The target was a PqqD family protein from Thermaceae. Its binding site spread across several beta strands, the adjoining helices and nearby loops.

Target sequence: MYRAAKGLIETDLGEEMVLLNPLNSQMYSLNRTGRIVWQNLADPRRAEQELTRSYGLAPGQAEADIQRVLEQLLSRNLIEDV

The starting design was an 86-residue minibinder: MADDEAELSPSERENVRYVKRQAKRAIREFAEELRKHRSPDPDSLDDPIFEYDPPESEMVLAEIEDALGGPVASTEELARVLRRPD

Backbone model:
């Protein structure tokens, strides 16, 4: 289970989301697919379901990509493993 | 000196909310302007995360300080204010 790191400034622009860590001045944008993963950090299974529905994917097709995105968010200190 | 354990007064909580609101406005304005020069694929699952360059993030922090009506003593002080819960 994951959650957003504390202290991030999250700004939702509709088609993308911007994350700013004011402690280290790191700033990132998530596109629409990254935003879906971000909004479902507590239950990544829901991210898989939403991506599958939104993009017409085969069942389970997005699973590896979601895990890769989560690992990238972890390595950048944007999320925490709870 | 930072006080990491103090409860916030009502006016301190309002100031934190104000600072966060101004930060979000500055971020939105800058990101929308920069997007005019980017051509991101909104649907890419292969490359869903874009990292801003350090000068770009520094410009955003400068815009936040300007929106607050003056410089904060340091980026660490600003970060400390912005990390406080709402």
């Amino acid at each position: 289970m994951y959650r957003a790191a504390k202290g991030l400034i999250e700004t939702d622009l509709g088609e993308e989301m911007v994350l700013l860590n004011p402690l280290n001045s790191q700033m990132y944008s998530l596109n629409r697919t990254g935003r879906i993963v971000w909004q479902n950090l507590a239950d990544p299974r829901r991210a898989e379901q939403e991506l599958t529905r939104s993009y017409g994917l085969a069942p389970g097709q997005a699973e590896a990509d979601i895990q890769r995105v989560l690992e990238q968010l972890l390595s950048r200190n944007l999320i925490e493993d709870v | 000196m930072a006080d990491d354990e103090a409860e916030l007064s009502p006016s301190e909580r309002e100031n934190v909310r104000y600072v966060k609101r101004q930060a979000k406005r500055a971020i939105r304005e800058f990101a929308e302007e920069l997007r005019k020069h980017r051509s991101p694929d909104p649907d890419s699952l292969d490359d869903p995360i874009f990292e801003y360059d350090p000068p770009e993030s520094e410009m955003v922090l400068a815009e936040i300080e300007d929106a607050l009506g003056g410089p904060v003593a340091s980026t660490e002080e600003l970060a400390r204010v912005l990390r406080r819960p709402d």

All structures were modeled, and every verdict on binding was a prediction from the computed interface, not a measurement. Each trial made substitutions in the template, meaning the best design up to that point.

### Trial 1: L45N and T75Q

The calculation disfavored L45N with T75Q. In the binder's loop, Leu45 had rested against target Leu51 and Asp65, whereas Asn45 only grazed target Asn31, and neighboring loop hydrogen bonds disappeared. Binder position 75 stayed peripheral, so losing the leucine was the likelier cause.

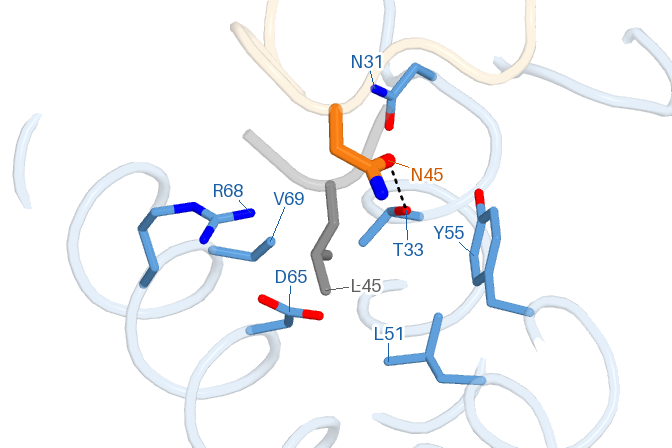
L45N near target Leu51 and Asp65, with the old side chain gray, the new one orange and target residues blue. Each close-up shows one of several predicted models, with close polar atoms joined by dashes; the text counts only contacts that most of the models share.

### Trial 2: D43Q and P48Q

D43Q with P48Q was inferior by the score. Neutral Gln43 lost the salt bridge from the binder's loop to target Arg32, and another between binder Asp46 and target Arg68 also went. Binder Gln48 kept proline's contacts, which suggested that lost charge pairing contributed.

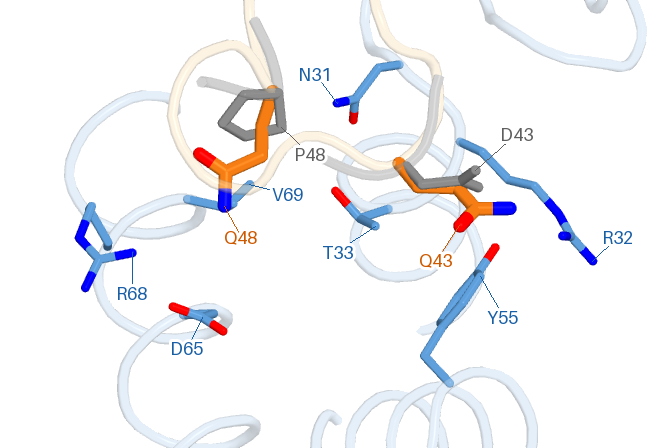
P48Q and D43Q with target Asn31, Arg32, Tyr55 and Val69.

### Trial 3: F50Y and Y52P

F50Y with Y52P was strongly disfavored by the calculation. Binder Phe50 and Tyr52 had paired backbone to backbone with target strand residues Ser29 and Met27, but the variant could not be placed reliably. Proline lacks an amide hydrogen and may have disrupted that pairing.

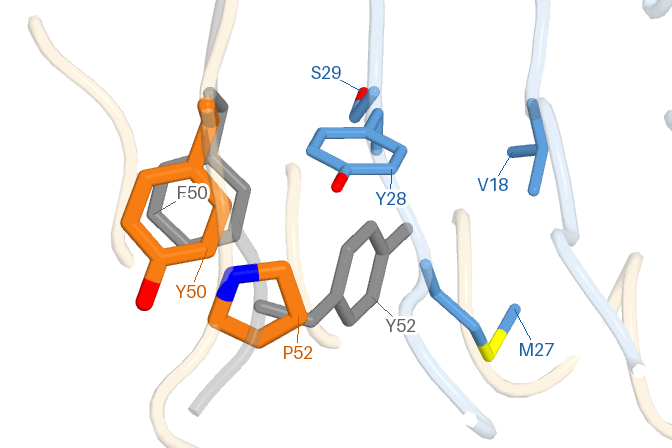
Y52P and F50Y with target Met27, Tyr28 and Ser29.

### Trial 4: S44H and P48Y

By the score, S44H with P48Y was inferior. Binder Tyr48 reached target Asp65 and Arg68, but His44 gave up the loop's backbone hydrogen bonds to target Asn31 and Thr33. The salt bridge to target Arg32 also vanished, so the new contacts may have come at the cost of loop anchoring.

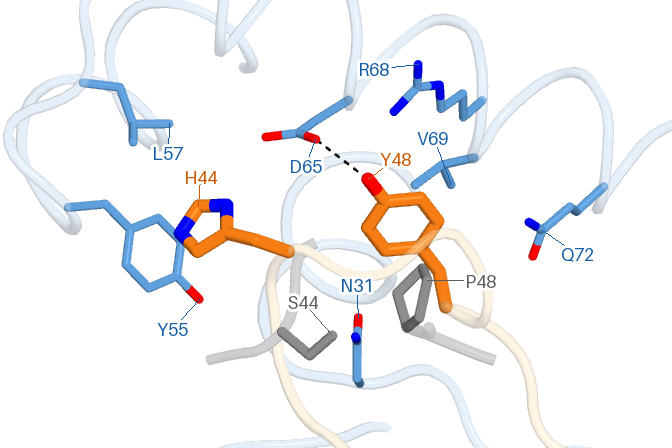
P48Y and S44H with target Asn31, Tyr55, Asp65 and Arg68.

### Trial 5: R28P and D43A

The calculation heavily disfavored R28P with D43A. Binder Ala43 could not keep the salt bridge to target Arg32. Binder Pro28 still touched target Thr11 and Leu13, but proline probably strained the second helix, where it sat. Either substitution could have dominated.

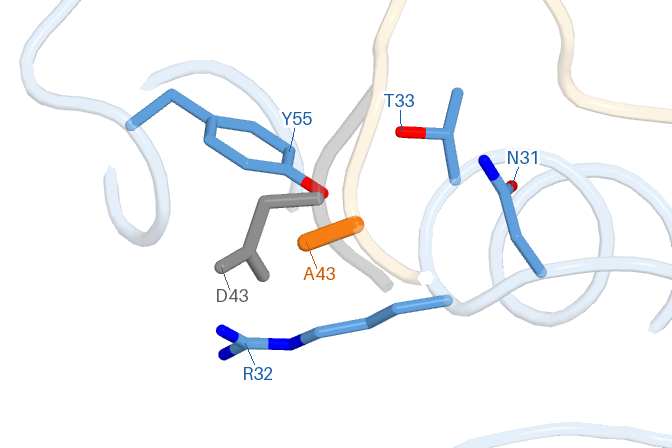
D43A with target Arg32 and Tyr55.

### Trial 6: F50I and Y52L

F50I with Y52L was disfavored by the calculation. Both binder positions kept their backbone pairing, but Leu52 touched only target Met27, where tyrosine had also covered Tyr28 and hydrogen-bonded to Ser29. The aromatic side chains apparently added something beyond strand pairing.

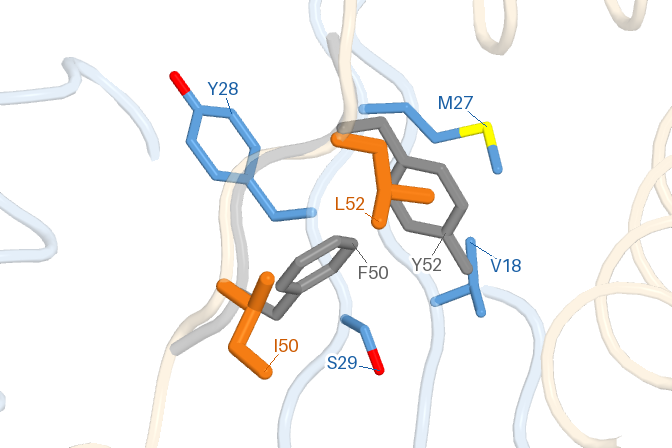
Y52L and F50I with target Met27, Tyr28 and Ser29.

### Trial 7: R38N and L45Y

R38N with L45Y proved inferior by the score. Binder Tyr45 found new contacts, including a hydrogen bond to target Asp65, but Asn38 lost the loop's salt bridge to target Glu16, and binder Asp43 left target Tyr55. Those losses plausibly outweighed the larger ring's contribution.

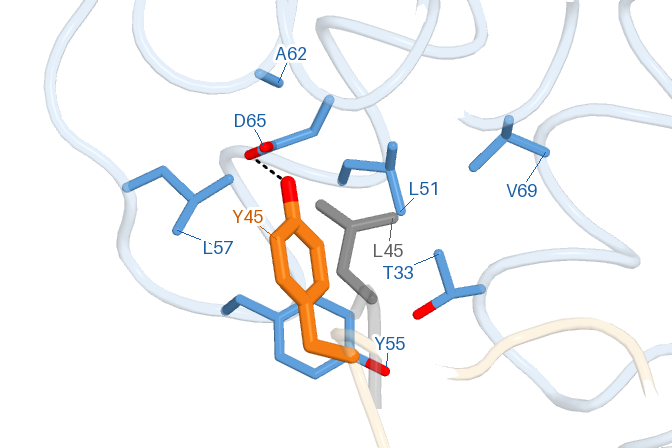
L45Y with target Thr33, Tyr55, Leu57 and Asp65.

### Trial 8: F50I and Y52D

F50I with Y52D was far inferior by the score, and no trustworthy complex emerged. Trial 6 had shared F50I, so the further drop pointed to aspartate at binder position 52. A short, charged side chain probably suited the greasy surface around target Met27 poorly.

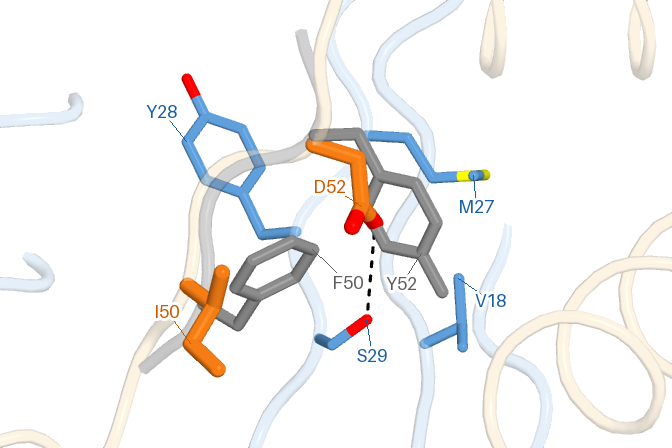
Y52D and F50I with target Val18, Met27 and Ser29.

### Trial 9: R28K and A31E

R28K with A31E, both in the binder's second helix, was sharply disfavored by the calculation. Arg28 had lain against target Thr11 and Leu13, while Ala31 had skimmed target Leu13 and Val18. Glutamate may have forced charge into that nonpolar patch, but the modeled arrangement was too uncertain to tell.

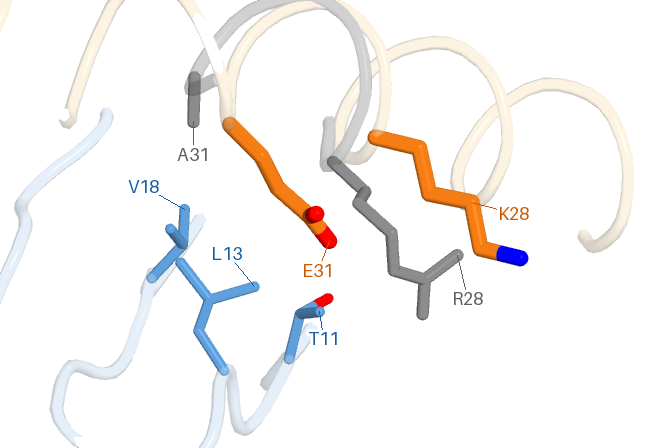
A31E and R28K with target Thr11, Leu13 and Val18.

### Trial 10: P48F and S57V

The calculation favored P48F with S57V. Binder Phe48 kept the backbone bond to target Asn31 and settled among target Leu30, Gly34, Val69 and Gln72. In the binder's third helix, Val57 traded a hydrogen bond for packing against target Ser25 and Met27. Better nonpolar coverage was a plausible reason, although neither substitution was tested alone. Both entered the template.

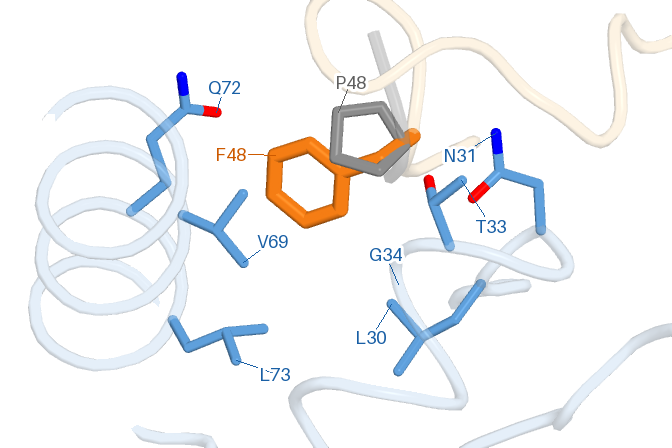
P48F with target Leu30, Gly34, Val69 and Gln72.

### Trial 11: Y52F and V57H

Y52F with V57H was inferior to the new template by the score. Binder Phe52 preserved the ring's packing but lost the hydrogen bond to target Ser29, while binder His57 kept valine's contacts and bonded to the backbone of target Ser25. The missing hydroxyl may have mattered, though histidine could also have carried a cost.

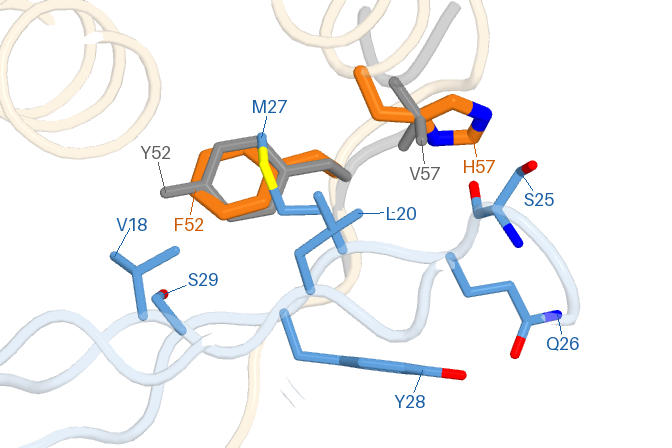
Y52F and V57H with target Ser25, Met27 and Ser29.

### Trial 12: E51Q and R83A

E51Q with R83A was superior by the score, and both were carried forward. On the binder's strand, Gln51 stayed against target Tyr28 and replaced a salt bridge to target Arg76 with a hydrogen bond. Ala83, in the binder's last helix, still touched target Gly7. A like-charge approach between binder Asp46 and target Asp65 disappeared, but the contacts did not clearly explain the gain.

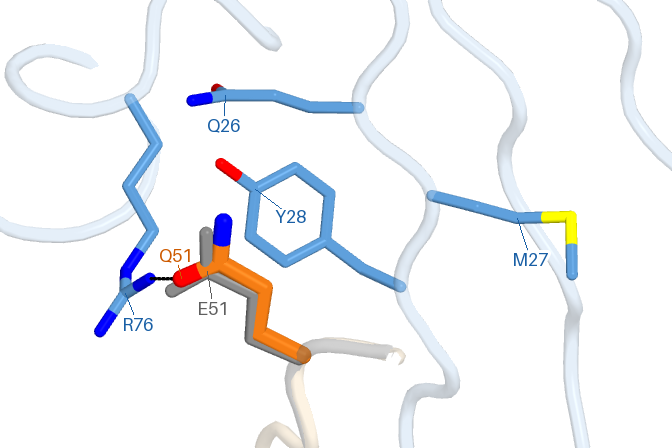
E51Q with target Tyr28 and Arg76.

### Trial 13: I27V and L82W

The calculation disfavored I27V with L82W. In the binder's second helix, Ile27 had spanned target Ile9, Thr11, Val18 and Leu20, whereas valine reached only Val18. Binder Trp82 exchanged target Pro22 for Gly7, and binder Lys20 and Lys24 left target Ile9. Both size changes may have loosened the fit over these strands.

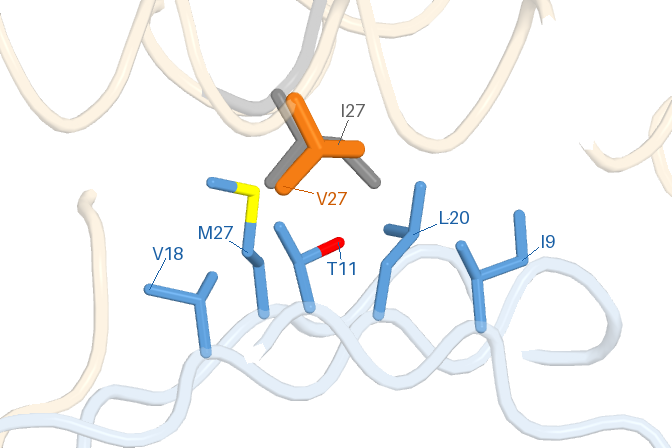
I27V with target Ile9, Thr11, Val18 and Leu20.

### Trial 14: P42S and V57A

By the score, P42S with V57A was far inferior. In the binder's loop, Ser42 kept backbone bonds to target Arg32 and Thr33 but lost the bond to Asn31 and the packing against Arg32. Binder Ala57 scarcely reached the target, and binder Tyr52 lost its bond to target Ser29. Reduced packing may have contributed, though the changes seemed modest for so large a drop.

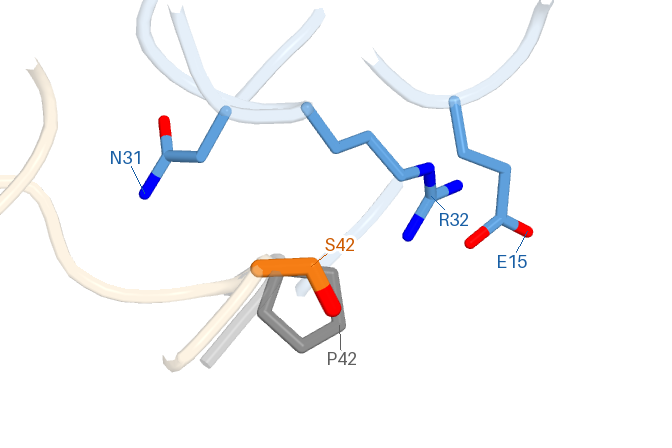
P42S with target Glu15, Asn31 and Arg32.

### Trial 15: S44L and Y52M

S44L with Y52M was strongly disfavored by the calculation. Binder Leu44 made no lasting contact, and the loop lost hydrogen bonds to target Asn31 and its salt bridge to target Glu16. Binder Met52 touched target Val18 and Met27 but abandoned Tyr28 and Ser29. Separate anchors seemed to have weakened together.

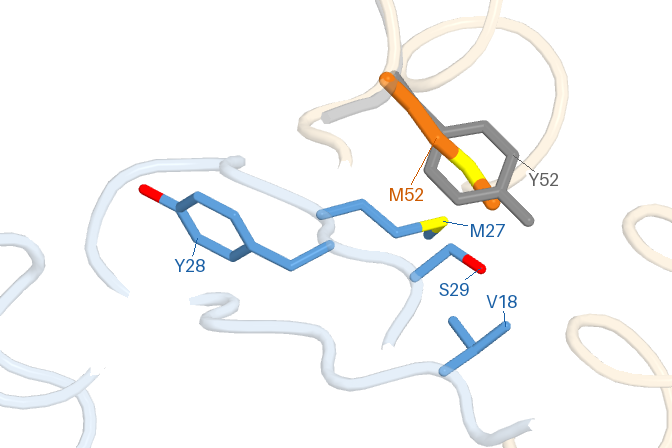
Y52M with target Val18, Met27, Tyr28 and Ser29.

### Trial 16: P42A and L61Y

P42A with L61Y was favored by the calculation, and both substitutions were kept. Binder Ala42 stopped packing against target Arg32 but retained proline's backbone bonds, including the one to target Asn31. In the binder's third helix, Tyr61 pressed against target Leu20, which leucine had only brushed. That added packing may have supplied the gain.

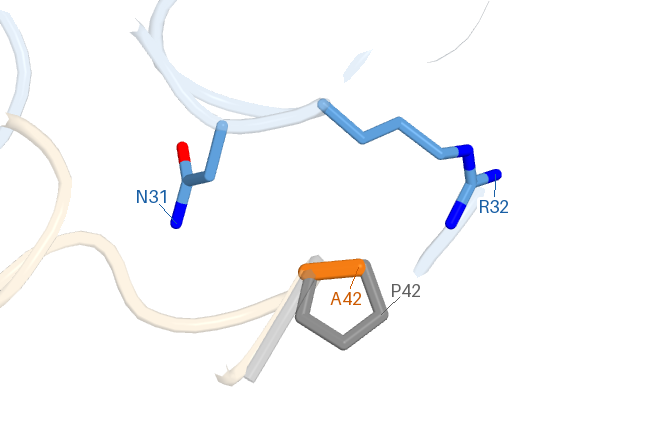
P42A with target Asn31 and Arg32.

### What the target wanted

The best design carried P42A, P48F, E51Q, S57V, L61Y and R83A. It was far superior to the start by the score, with a confidently predicted interface.

Final sequence: MADDEAELSPSERENVRYVKRQAKRAIREFAEELRKHRSPDADSLDDFIFQYDPPEVEMVYAEIEDALGGPVASTEELARVLARPD

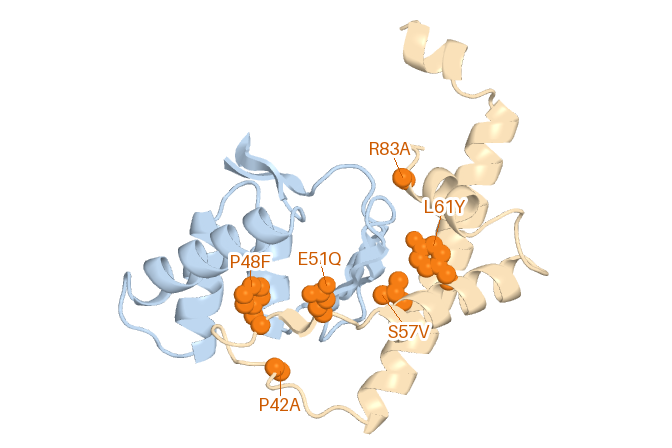
The final complex, with the target pale blue, the binder pale orange and side chains that differ from the start as orange spheres.

The predictions favored a binder whose backbone at positions 48, 50 and 52 paired with target Asn31, Ser29 and Met27. On that framework, they preferred a nonpolar ring at binder position 48, facing target Leu30 and Val69, and tyrosine at 52 for both packing and hydrogen bonding. Binder Ile27, Val57, Tyr61 and Leu82 supplied the preferred hydrophobic bulk on the surrounding helices.

In the binder's loop, the favored designs kept Arg38, Asp43 and Asp46 opposite target Glu16, Arg32 and Arg68, along with a small Ser44 and a nonpolar Leu45. Binder positions 51 and 83 did not need a charge.

The calculation argued against proline at binder positions 28 or 52, acidic residues at 31 or 52, smaller side chains at 27 or 57, and bulk that cost the loop its polar contacts. Because substitutions came in pairs, these single-position preferences remained inferences about predicted binding.